Fitting a minibinder to a metanogen output domain

A single tyrosine stands among the phenylalanines, leucines and methionines of a largely helical binding site on the metanogen output domain-containing protein of Thermodesulfobacteriota. Here a 94-residue minibinder is varied against that site, and each candidate is compared with the best design so far, the baseline. Every structure and every effect on binding comes from computation, not experiment.

Target sequence: MIDTIELRQTMEDHDKAFVEVSFLLDMFVDTIETFVGKSTPSLAVAAGRKMAKNMPIYLDEANASLALSEMVRVFSEGFDITGSFAGKEATITIDHCPINSVCKERNLALDGPTCQMFHYYIAGIMAELTGSPARPTTVEAGDRCVFKLAFSGLKA

Starting binder: NKNLRKIIEKEAKELEKKRKELKDDIDDDPDDPDVIAELLDLLVLVIPFIFAVLAYFVAAPEKGSPDAKIFKKLPDLLSKIINFFDNYKKKRRR

Here is the predicted structure of the unmutated complex.
């Protein structure tokens, strides 16, 4: 009885918290876009570079495939994320994308400012880990999100 | 979830500390180039925080844990940061 009541309250509190997190993410993305405008991608890349310096990832050399695997490993604690590397390009897939869930909750466009900010943020992480600039391009936006990072400075 | 929890806790402390320090600097001189640089640094800190929070929230919807209490206070922190930038924009225009 008590455990059942607590479980129902837990799910209700989780739903309320998701609404609040979605609202705050929407408000914050809008605040950044308003404050820095067209510089928003650069700010997200800078944030990704800073985050990479705080991640527990230590590479003996700039190995892009290993860097991708390590970044995916850390984010796999929260996201259903996978990645593959071919040539000078990473493909990142997020199943049941929580950013898509935020956009649905807030009635925001798919592949809009919120999705783009996340892609540039991940590009910043990968740029720091590999030493090469990385440009994100969206392949699929929806319940499943797929985007690519094109690395322009990788050594062969 | 242990790595995400640690990241969130560390970043929340850094954000609140940075916000408080910057408030005093803005009150002294909102047009100082160093203040503008610090505002951009604050935004750089918030981006990893909000995405780590989203990732953690999706992975572990638990109740009664100490981390659940942190998530109940996140709206206040982020609202303070948003209001902080709105107030800065008003002061700078004047």

The binder's second helix makes most of the starting interface, with the first and third helices contributing at the margins.

The first candidate changes Phe51 to Trp on the second helix, where the phenylalanine lies against the target's Leu25, Ile99, Met117, Phe118 and Tyr121. This variant is predicted to bind less avidly than the baseline, so phenylalanine stays. Tryptophan trades Leu25 for Thr114, and the binder's distant Asn3 loses its hydrogen bonds to the target's Glu77. The double ring may be too broad to fit without displacing the binder.

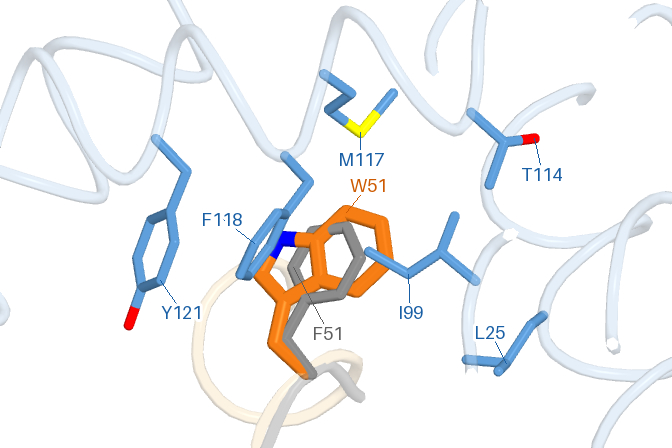
Phe51 to Trp among the target's Ile99, Met117, Phe118 and Tyr121, with the old side chain gray, the new one orange and target residues blue. Only one of the repeated predictions is pictured each time, with dashes for its possible hydrogen bonds; the discussion ignores those that don't recur across predictions.

Phe51 to Tyr places a hydroxyl in the same pocket. As modelled, the mutation leaves the binder just as able to bind. Tyrosine loses Leu25 but keeps the other packing and hydrogen-bonds to the target backbone at Thr114 and Phe118. Those bonds may only repay the cost of burying a polar group. Phe51 stays.

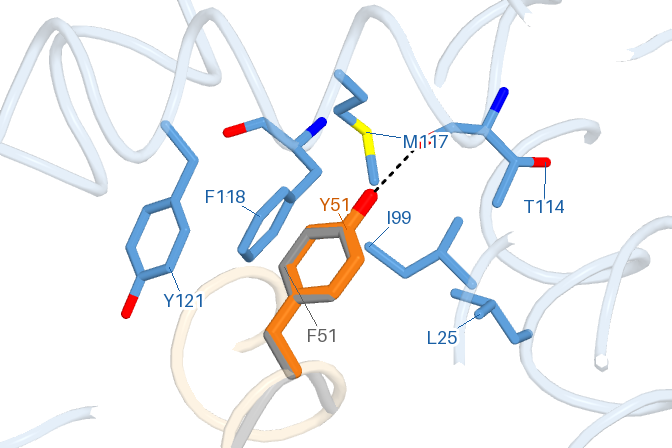
Phe51 to Tyr beside the target's Thr114, Phe118 and Tyr121.

Farther along the helix, Phe57 to Tyr alters a ring resting on the target's His14 and Ala17. The mutation is expected to leave affinity intact. Tyrosine adds contact with Phe18 and a hydrogen bond to the backbone of His14, perhaps worth little more than the bonds to water it replaces. The baseline is unchanged.

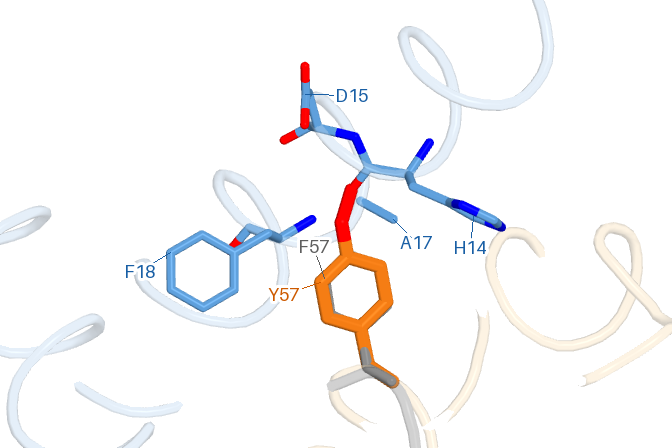
Phe57 to Tyr near the target's His14, Ala17 and Phe18.

Lys63 to Gln removes a charge from a second-helix position with no lasting target contact. By prediction, this binder should bind as avidly as the baseline. Glutamine finds no partner either, which plausibly accounts for the indifference, and lysine stays.

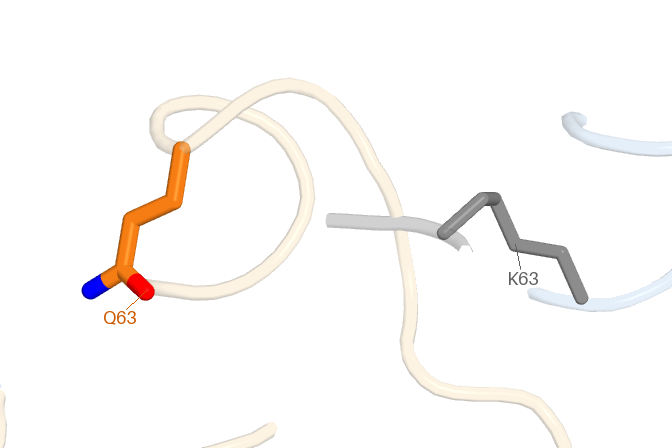
Lys63 to Gln, with the old binder overlaid on the new pose and no target residue close enough to draw.

The next candidate combines Leu43 to Met, Val46 to Met and Pro48 to Met. The binder's Leu43 touches the target's Phe28, Ile32, Phe35 and Leu43, its Val46 touches Phe28, and its Pro48 meets Ala47, Met51 and Tyr121. The set is predicted to enhance affinity and becomes the baseline. Met43 gives up Phe28, Met46 adds Ile32, and Met48 exchanges Tyr121 for Lys50. Flexible methionines may mould to this greasy surface, and removing a proline may regularize the helix, but no one mutation can be credited.

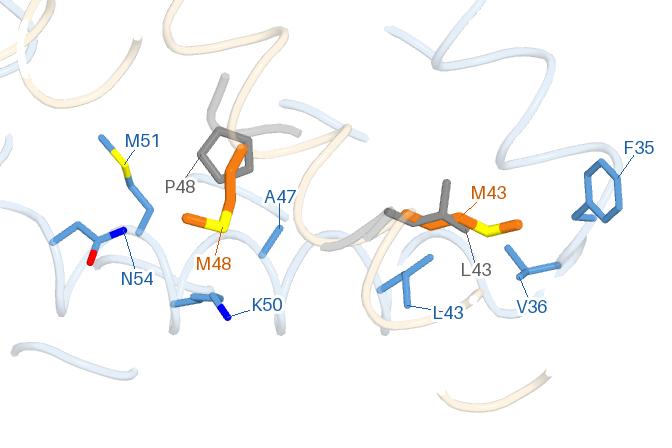
Leu43 to Met and Pro48 to Met against the target's Phe35, Leu43, Ala47, Lys50 and Met51.

Ala59 to Ile enlarges a binder residue facing the target's Gly78. The variant is computed to bind about as well as the baseline. Isoleucine still touches only Gly78, so its extra carbons apparently find little to cover. Alanine stays.

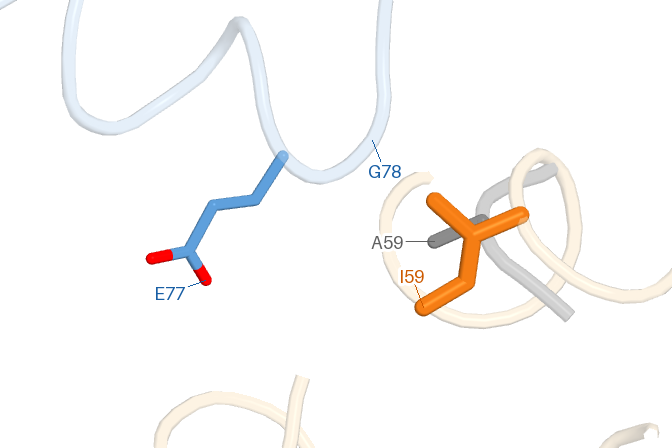
Ala59 to Ile beside the target's Glu77 and Gly78.

Met43 to Trp replaces the binder methionine lying on the target's Ile32, Phe35 and Leu43. The mutation is predicted to leave the binder less able to bind and is set aside. Tryptophan also reaches Phe28 and Thr31, but the binder's Met46, Leu78 and Phe85 lose their contacts with Ile32, Phe28 and Thr31, respectively. The rigid ring seems to take surface from its own neighbours.

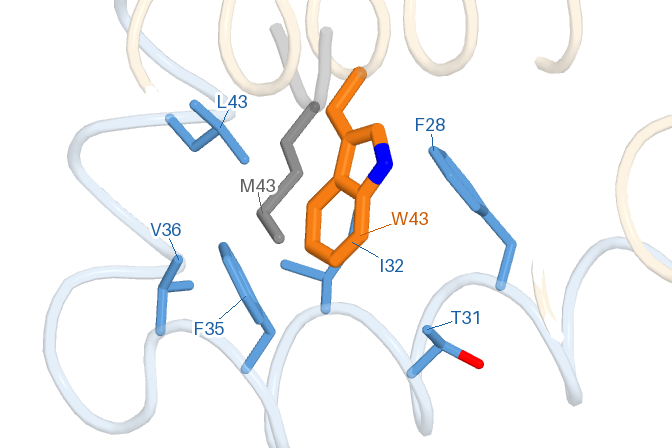
Met43 to Trp among the target's Phe28, Thr31, Ile32 and Phe35.

Leu54 to Arg changes a binder residue nestled among the target's Phe79, Pro98, Ile99 and Val102. The mutation is expected to lower affinity and is dropped. The binder adopts a different pose, with arginine only grazing His14 and Phe18. A nonpolar hollow presumably offers nothing to compensate a buried charge.

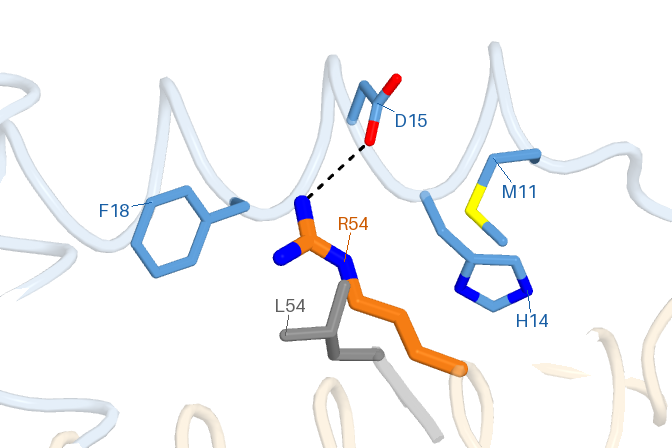
Leu54 to Arg near the target's His14 and Phe18, with the old binder overlaid on the new pose.

Next door, Ala55 to Leu lengthens a side chain touching the target's Phe75 and Phe79. This binder should, as modelled, bind more avidly, and it becomes the baseline. Leucine keeps the same partners and probably fills the space against their rings more fully. The binder's Phe49, Leu54 and Val58 also gain the target's Leu24, Leu25 and Phe79, respectively, although its Asn3 lets go of Glu77.

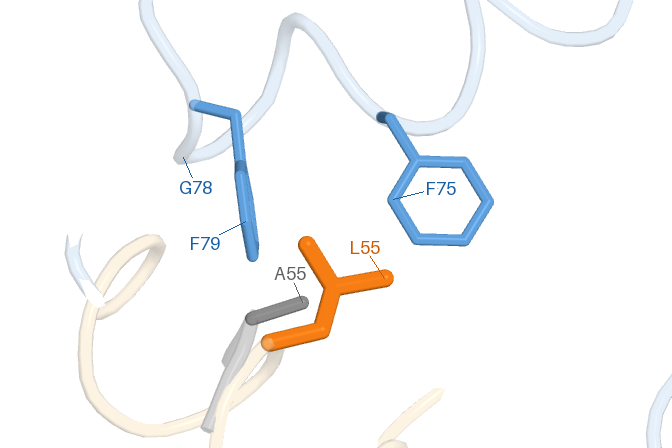
Ala55 to Leu beside the target's Phe75, Gly78 and Phe79.

Glu38 to Asp, Met46 to Val and Ile50 to Leu come together. Glu38 has no stable target contact, Met46 touches the target's Phe28 and Ile32, and Ile50 touches Leu24, Leu25 and Phe28. The combination is predicted to reduce affinity sharply and is discarded. The pose shifts, Val46 falls short of Ile32, Leu50 loses Leu24, and Asp38 remains unengaged. Thinner packing around Phe28 is a plausible cause, though the blame cannot be divided.

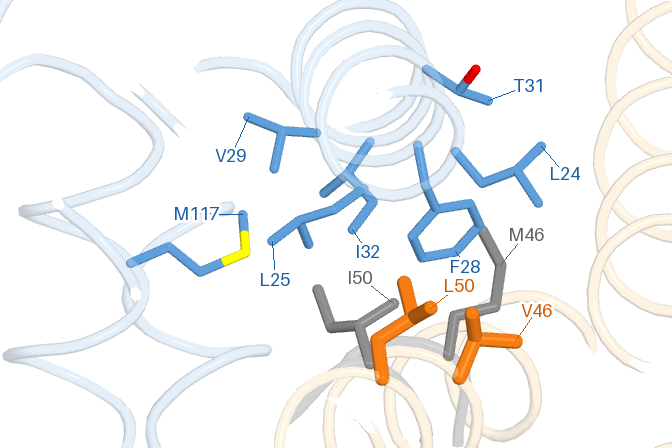
Ile50 to Leu and Met46 to Val near the target's Leu24, Leu25, Phe28 and Ile32.

Ala59 to Ile returns on the present baseline, where the alanine touches the target's Glu77. The variant is expected to bind far less avidly and is rejected. Isoleucine contacts Glu77 and Gly78, while the binder's Met43, Met46 and Phe49 lose the target's Val36, Ile32 and Leu24. Since the mutation was neutral before Leu55 arrived one turn away, there may be room to enlarge only one of the two positions.

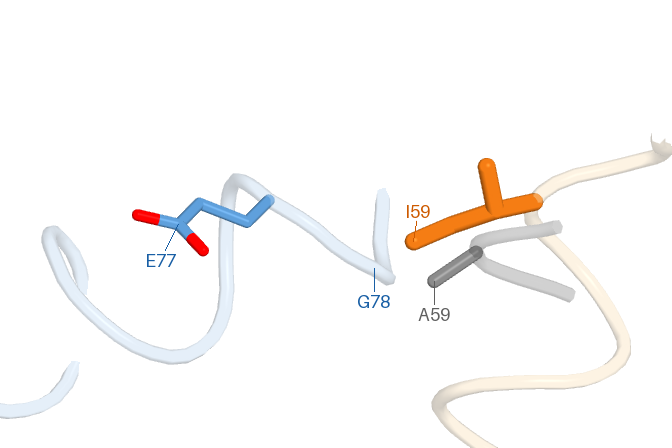
Ala59 to Ile, in the Leu55 binder, beside the target's Glu77 and Gly78.

On the third helix, a candidate joins Phe85 to Val, Tyr88 to Trp and Lys89 to Phe. All three original residues touch the target's Phe35, and Phe85 also covers Thr31. As modelled, the set leaves the binder less able to bind, and it is not kept. Trp88 holds Phe35 and Phe89 meets both Thr31 and Phe35, but Val85 scarcely reaches Thr31. The pose shifts and the binder's Met43 and Met46 lose packing, suggesting that moving bulk toward the helix end unsettles the centre.

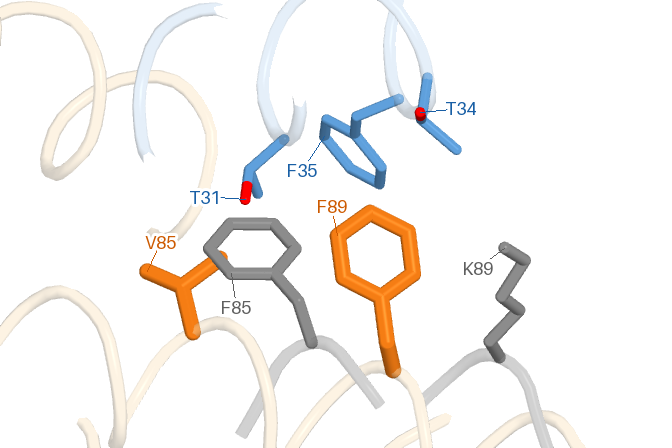
Lys89 to Phe and Phe85 to Val near the target's Thr31 and Phe35.

Another combines Phe57 to Tyr, Lys72 to Pro and Phe85 to Val. Phe57 now touches the target's His14, Ala17, Phe18 and Val21, Lys72 on the third helix has no regular partner, and Phe85 spans Thr31 and Phe35. Together they are expected to lower affinity greatly, and the baseline stands. Tyr57 hydrogen-bonds to His14 but loses Val21, Val85 keeps only Thr31, and Pro72 makes no steady contact. Tyrosine alone was tolerated earlier, so suspicion leans toward the lost ring or a proline straining the helix, without settling on either.

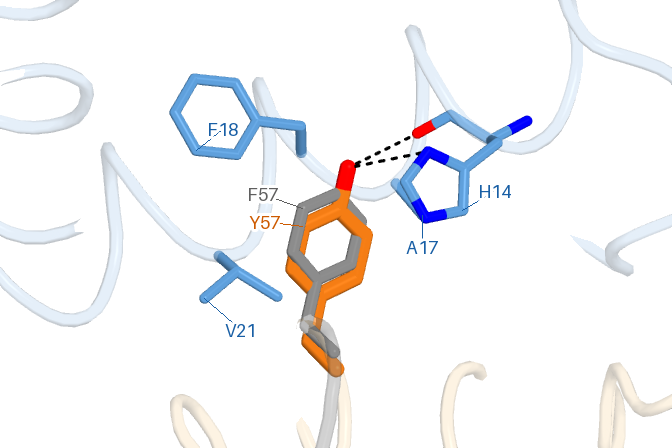
Phe57 to Tyr among the target's His14, Ala17, Phe18 and Val21.

Ala12 to Glu adds a charge to the first helix, at a position with no persistent target contact. The prediction is that this binder should bind far less avidly, so alanine stays. Glutamate does not engage the target either, yet the binder's Met43, Phe49 and Leu54 lose the target's Val36, Leu24 and Leu25. The local contacts do not explain so large an effect.

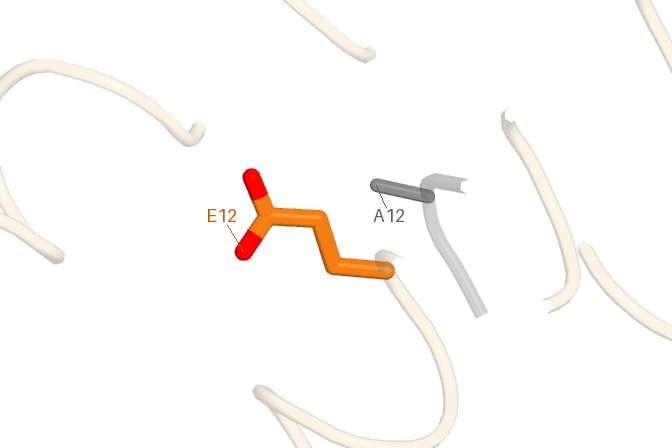
Ala12 to Glu, with no target residue close enough to draw.

Pro61 to Val alters the far end of the second helix, where proline holds no steady target contact in this baseline. The mutation is predicted to enhance affinity and is carried forward. Valine settles against the target's His14, while the binder's Met48 gains Met51 and its Leu55 gains Gly78, although Val58 and Ala59 loosen from Phe79 and Glu77. Both the new packing and a backbone freed from proline may contribute.

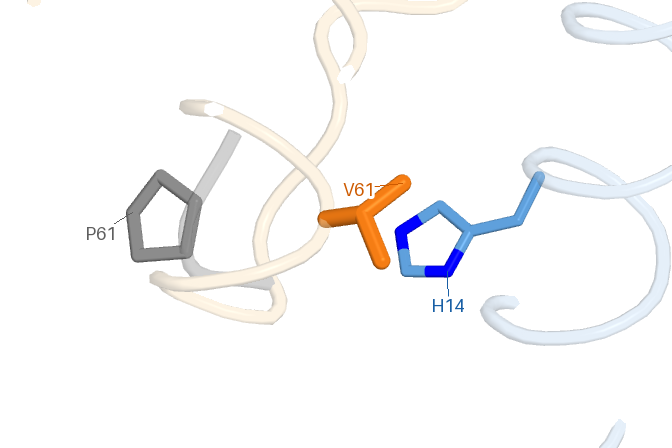
Pro61 to Val beside the target's His14, with the old binder overlaid on the new pose.

Leu45 to Phe, Leu55 to Ile and Phe85 to Trp follow as a group. Leu45 brushes the target's Lys50, Leu55 rests on Phe75, Gly78 and Phe79, and Phe85 covers Thr31 and Phe35. The variant is computed to bind far less avidly and is dropped. Phe45 still only skims Lys50, Ile55 loses Gly78, and Trp85 loses Phe35. Branching near the backbone at 55 or an oversized ring at 85 could spoil the fit, but neither is tested alone.

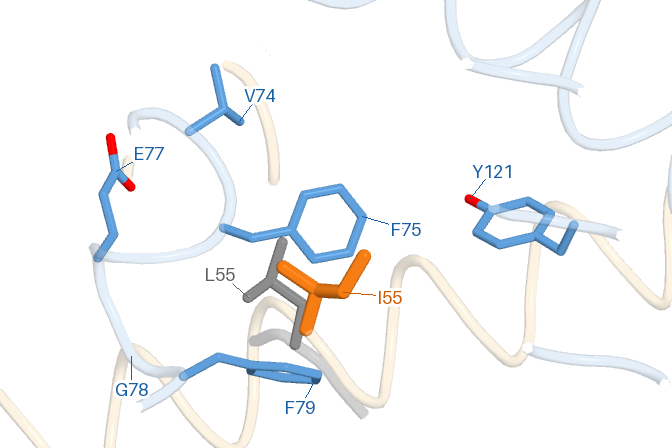
Leu55 to Ile near the target's Phe75, Gly78 and Phe79.

A further candidate carries Met48 to Glu, Phe51 to Tyr and Ala59 to Leu. Met48 touches the target's Ala47, Lys50 and Met51, Phe51 sits among Ile99, Met117, Phe118 and Tyr121, and Ala59 grazes Glu77 and Gly78. The combination is predicted to leave the binder less able to bind and is not retained. Glu48 forms a salt bridge with Lys50 but loses Ala47, and Tyr51 repeats its backbone hydrogen bonds. Leu59 meets Glu77 as Leu55 leaves Gly78. The polar bonds may not repay the lost packing, or position 59 may again be crowded.

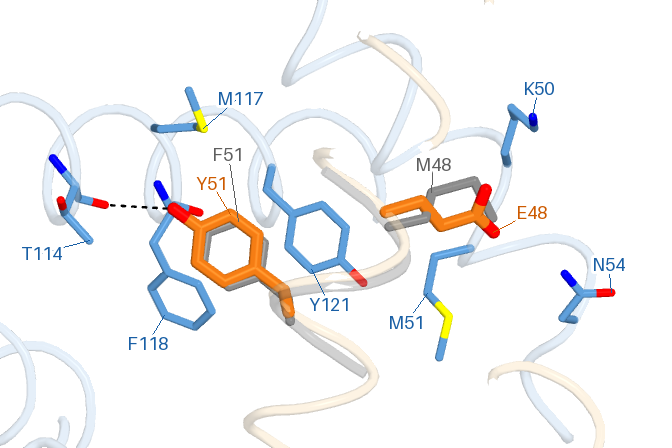
Phe51 to Tyr and Met48 to Glu near the target's Lys50, Met51, Thr114 and Phe118.

Val44 to Ile adds a carbon to a binder residue lying on the target's Ala46 and Ala47. The mutation is expected to leave affinity intact. Isoleucine touches the same alanines, so the addition apparently buries little, and valine stays.

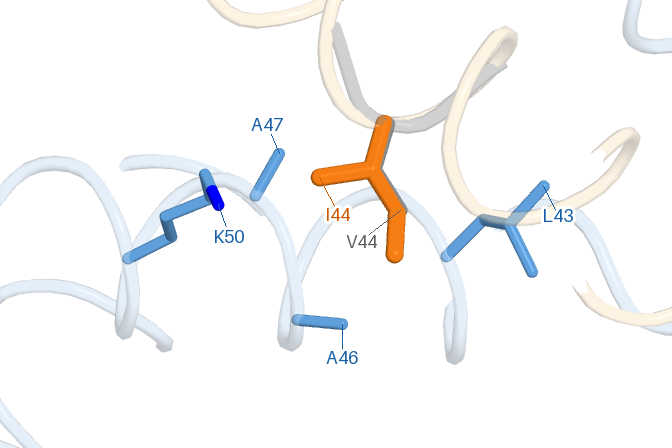
Val44 to Ile beside the target's Ala46 and Ala47.

The best design overall is therefore the Val61 baseline, which also carries Met43, Met46, Met48 and Leu55. Its modelled interface is confident, and it is predicted to bind far better than the starting design.

Final binder: NKNLRKIIEKEAKELEKKRKELKDDIDDDPDDPDVIAELLDLMVLMIMFIFAVLLYFVAAVEKGSPDAKIFKKLPDLLSKIINFFDNYKKKRRR

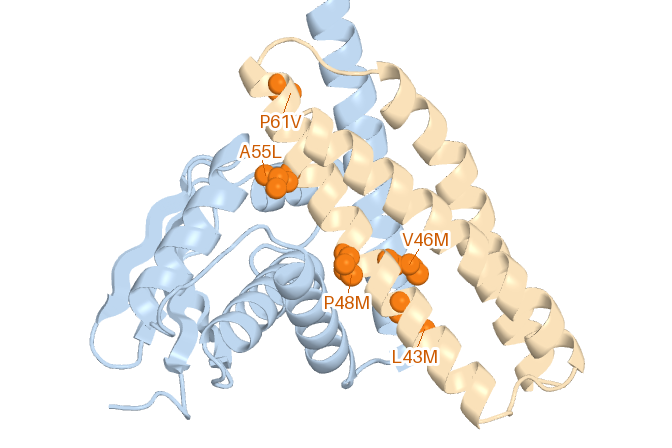
The whole final complex, with the target pale blue, the binder pale orange and the side chains that differ from the start as orange spheres.

The predictions favor a long helix presenting closely fitted nonpolar side chains to this target. Methionines at binder positions 43, 46 and 48 are favored as a set, covering the target's Phe28, Ile32 and Phe35 and its Ala47, Lys50 and Met51. Binder Ile47 and Ile50 pack alongside them. Position 51 suits a single aromatic ring, phenylalanine or tyrosine, in the pocket by the target's Tyr121. Leucine suits both position 54, by the target's Pro98 and Ile99, and position 55, by Phe75 and Phe79. Phe57 and Val61 extend the interface toward the target's Ala17 and His14. On the third helix, Phe85 is worth keeping against Thr31 and Phe35, although it is only ever changed with other residues.

The predictions disfavor tryptophan at 43 or 51, arginine at 54, a bulky residue at 59 once Leu55 is present and, for unclear reasons, glutamate at 12. Added hydrogen bonds and a salt bridge bring no computed advantage in these candidates, whereas every predicted gain comes with a nonpolar replacement on the second helix.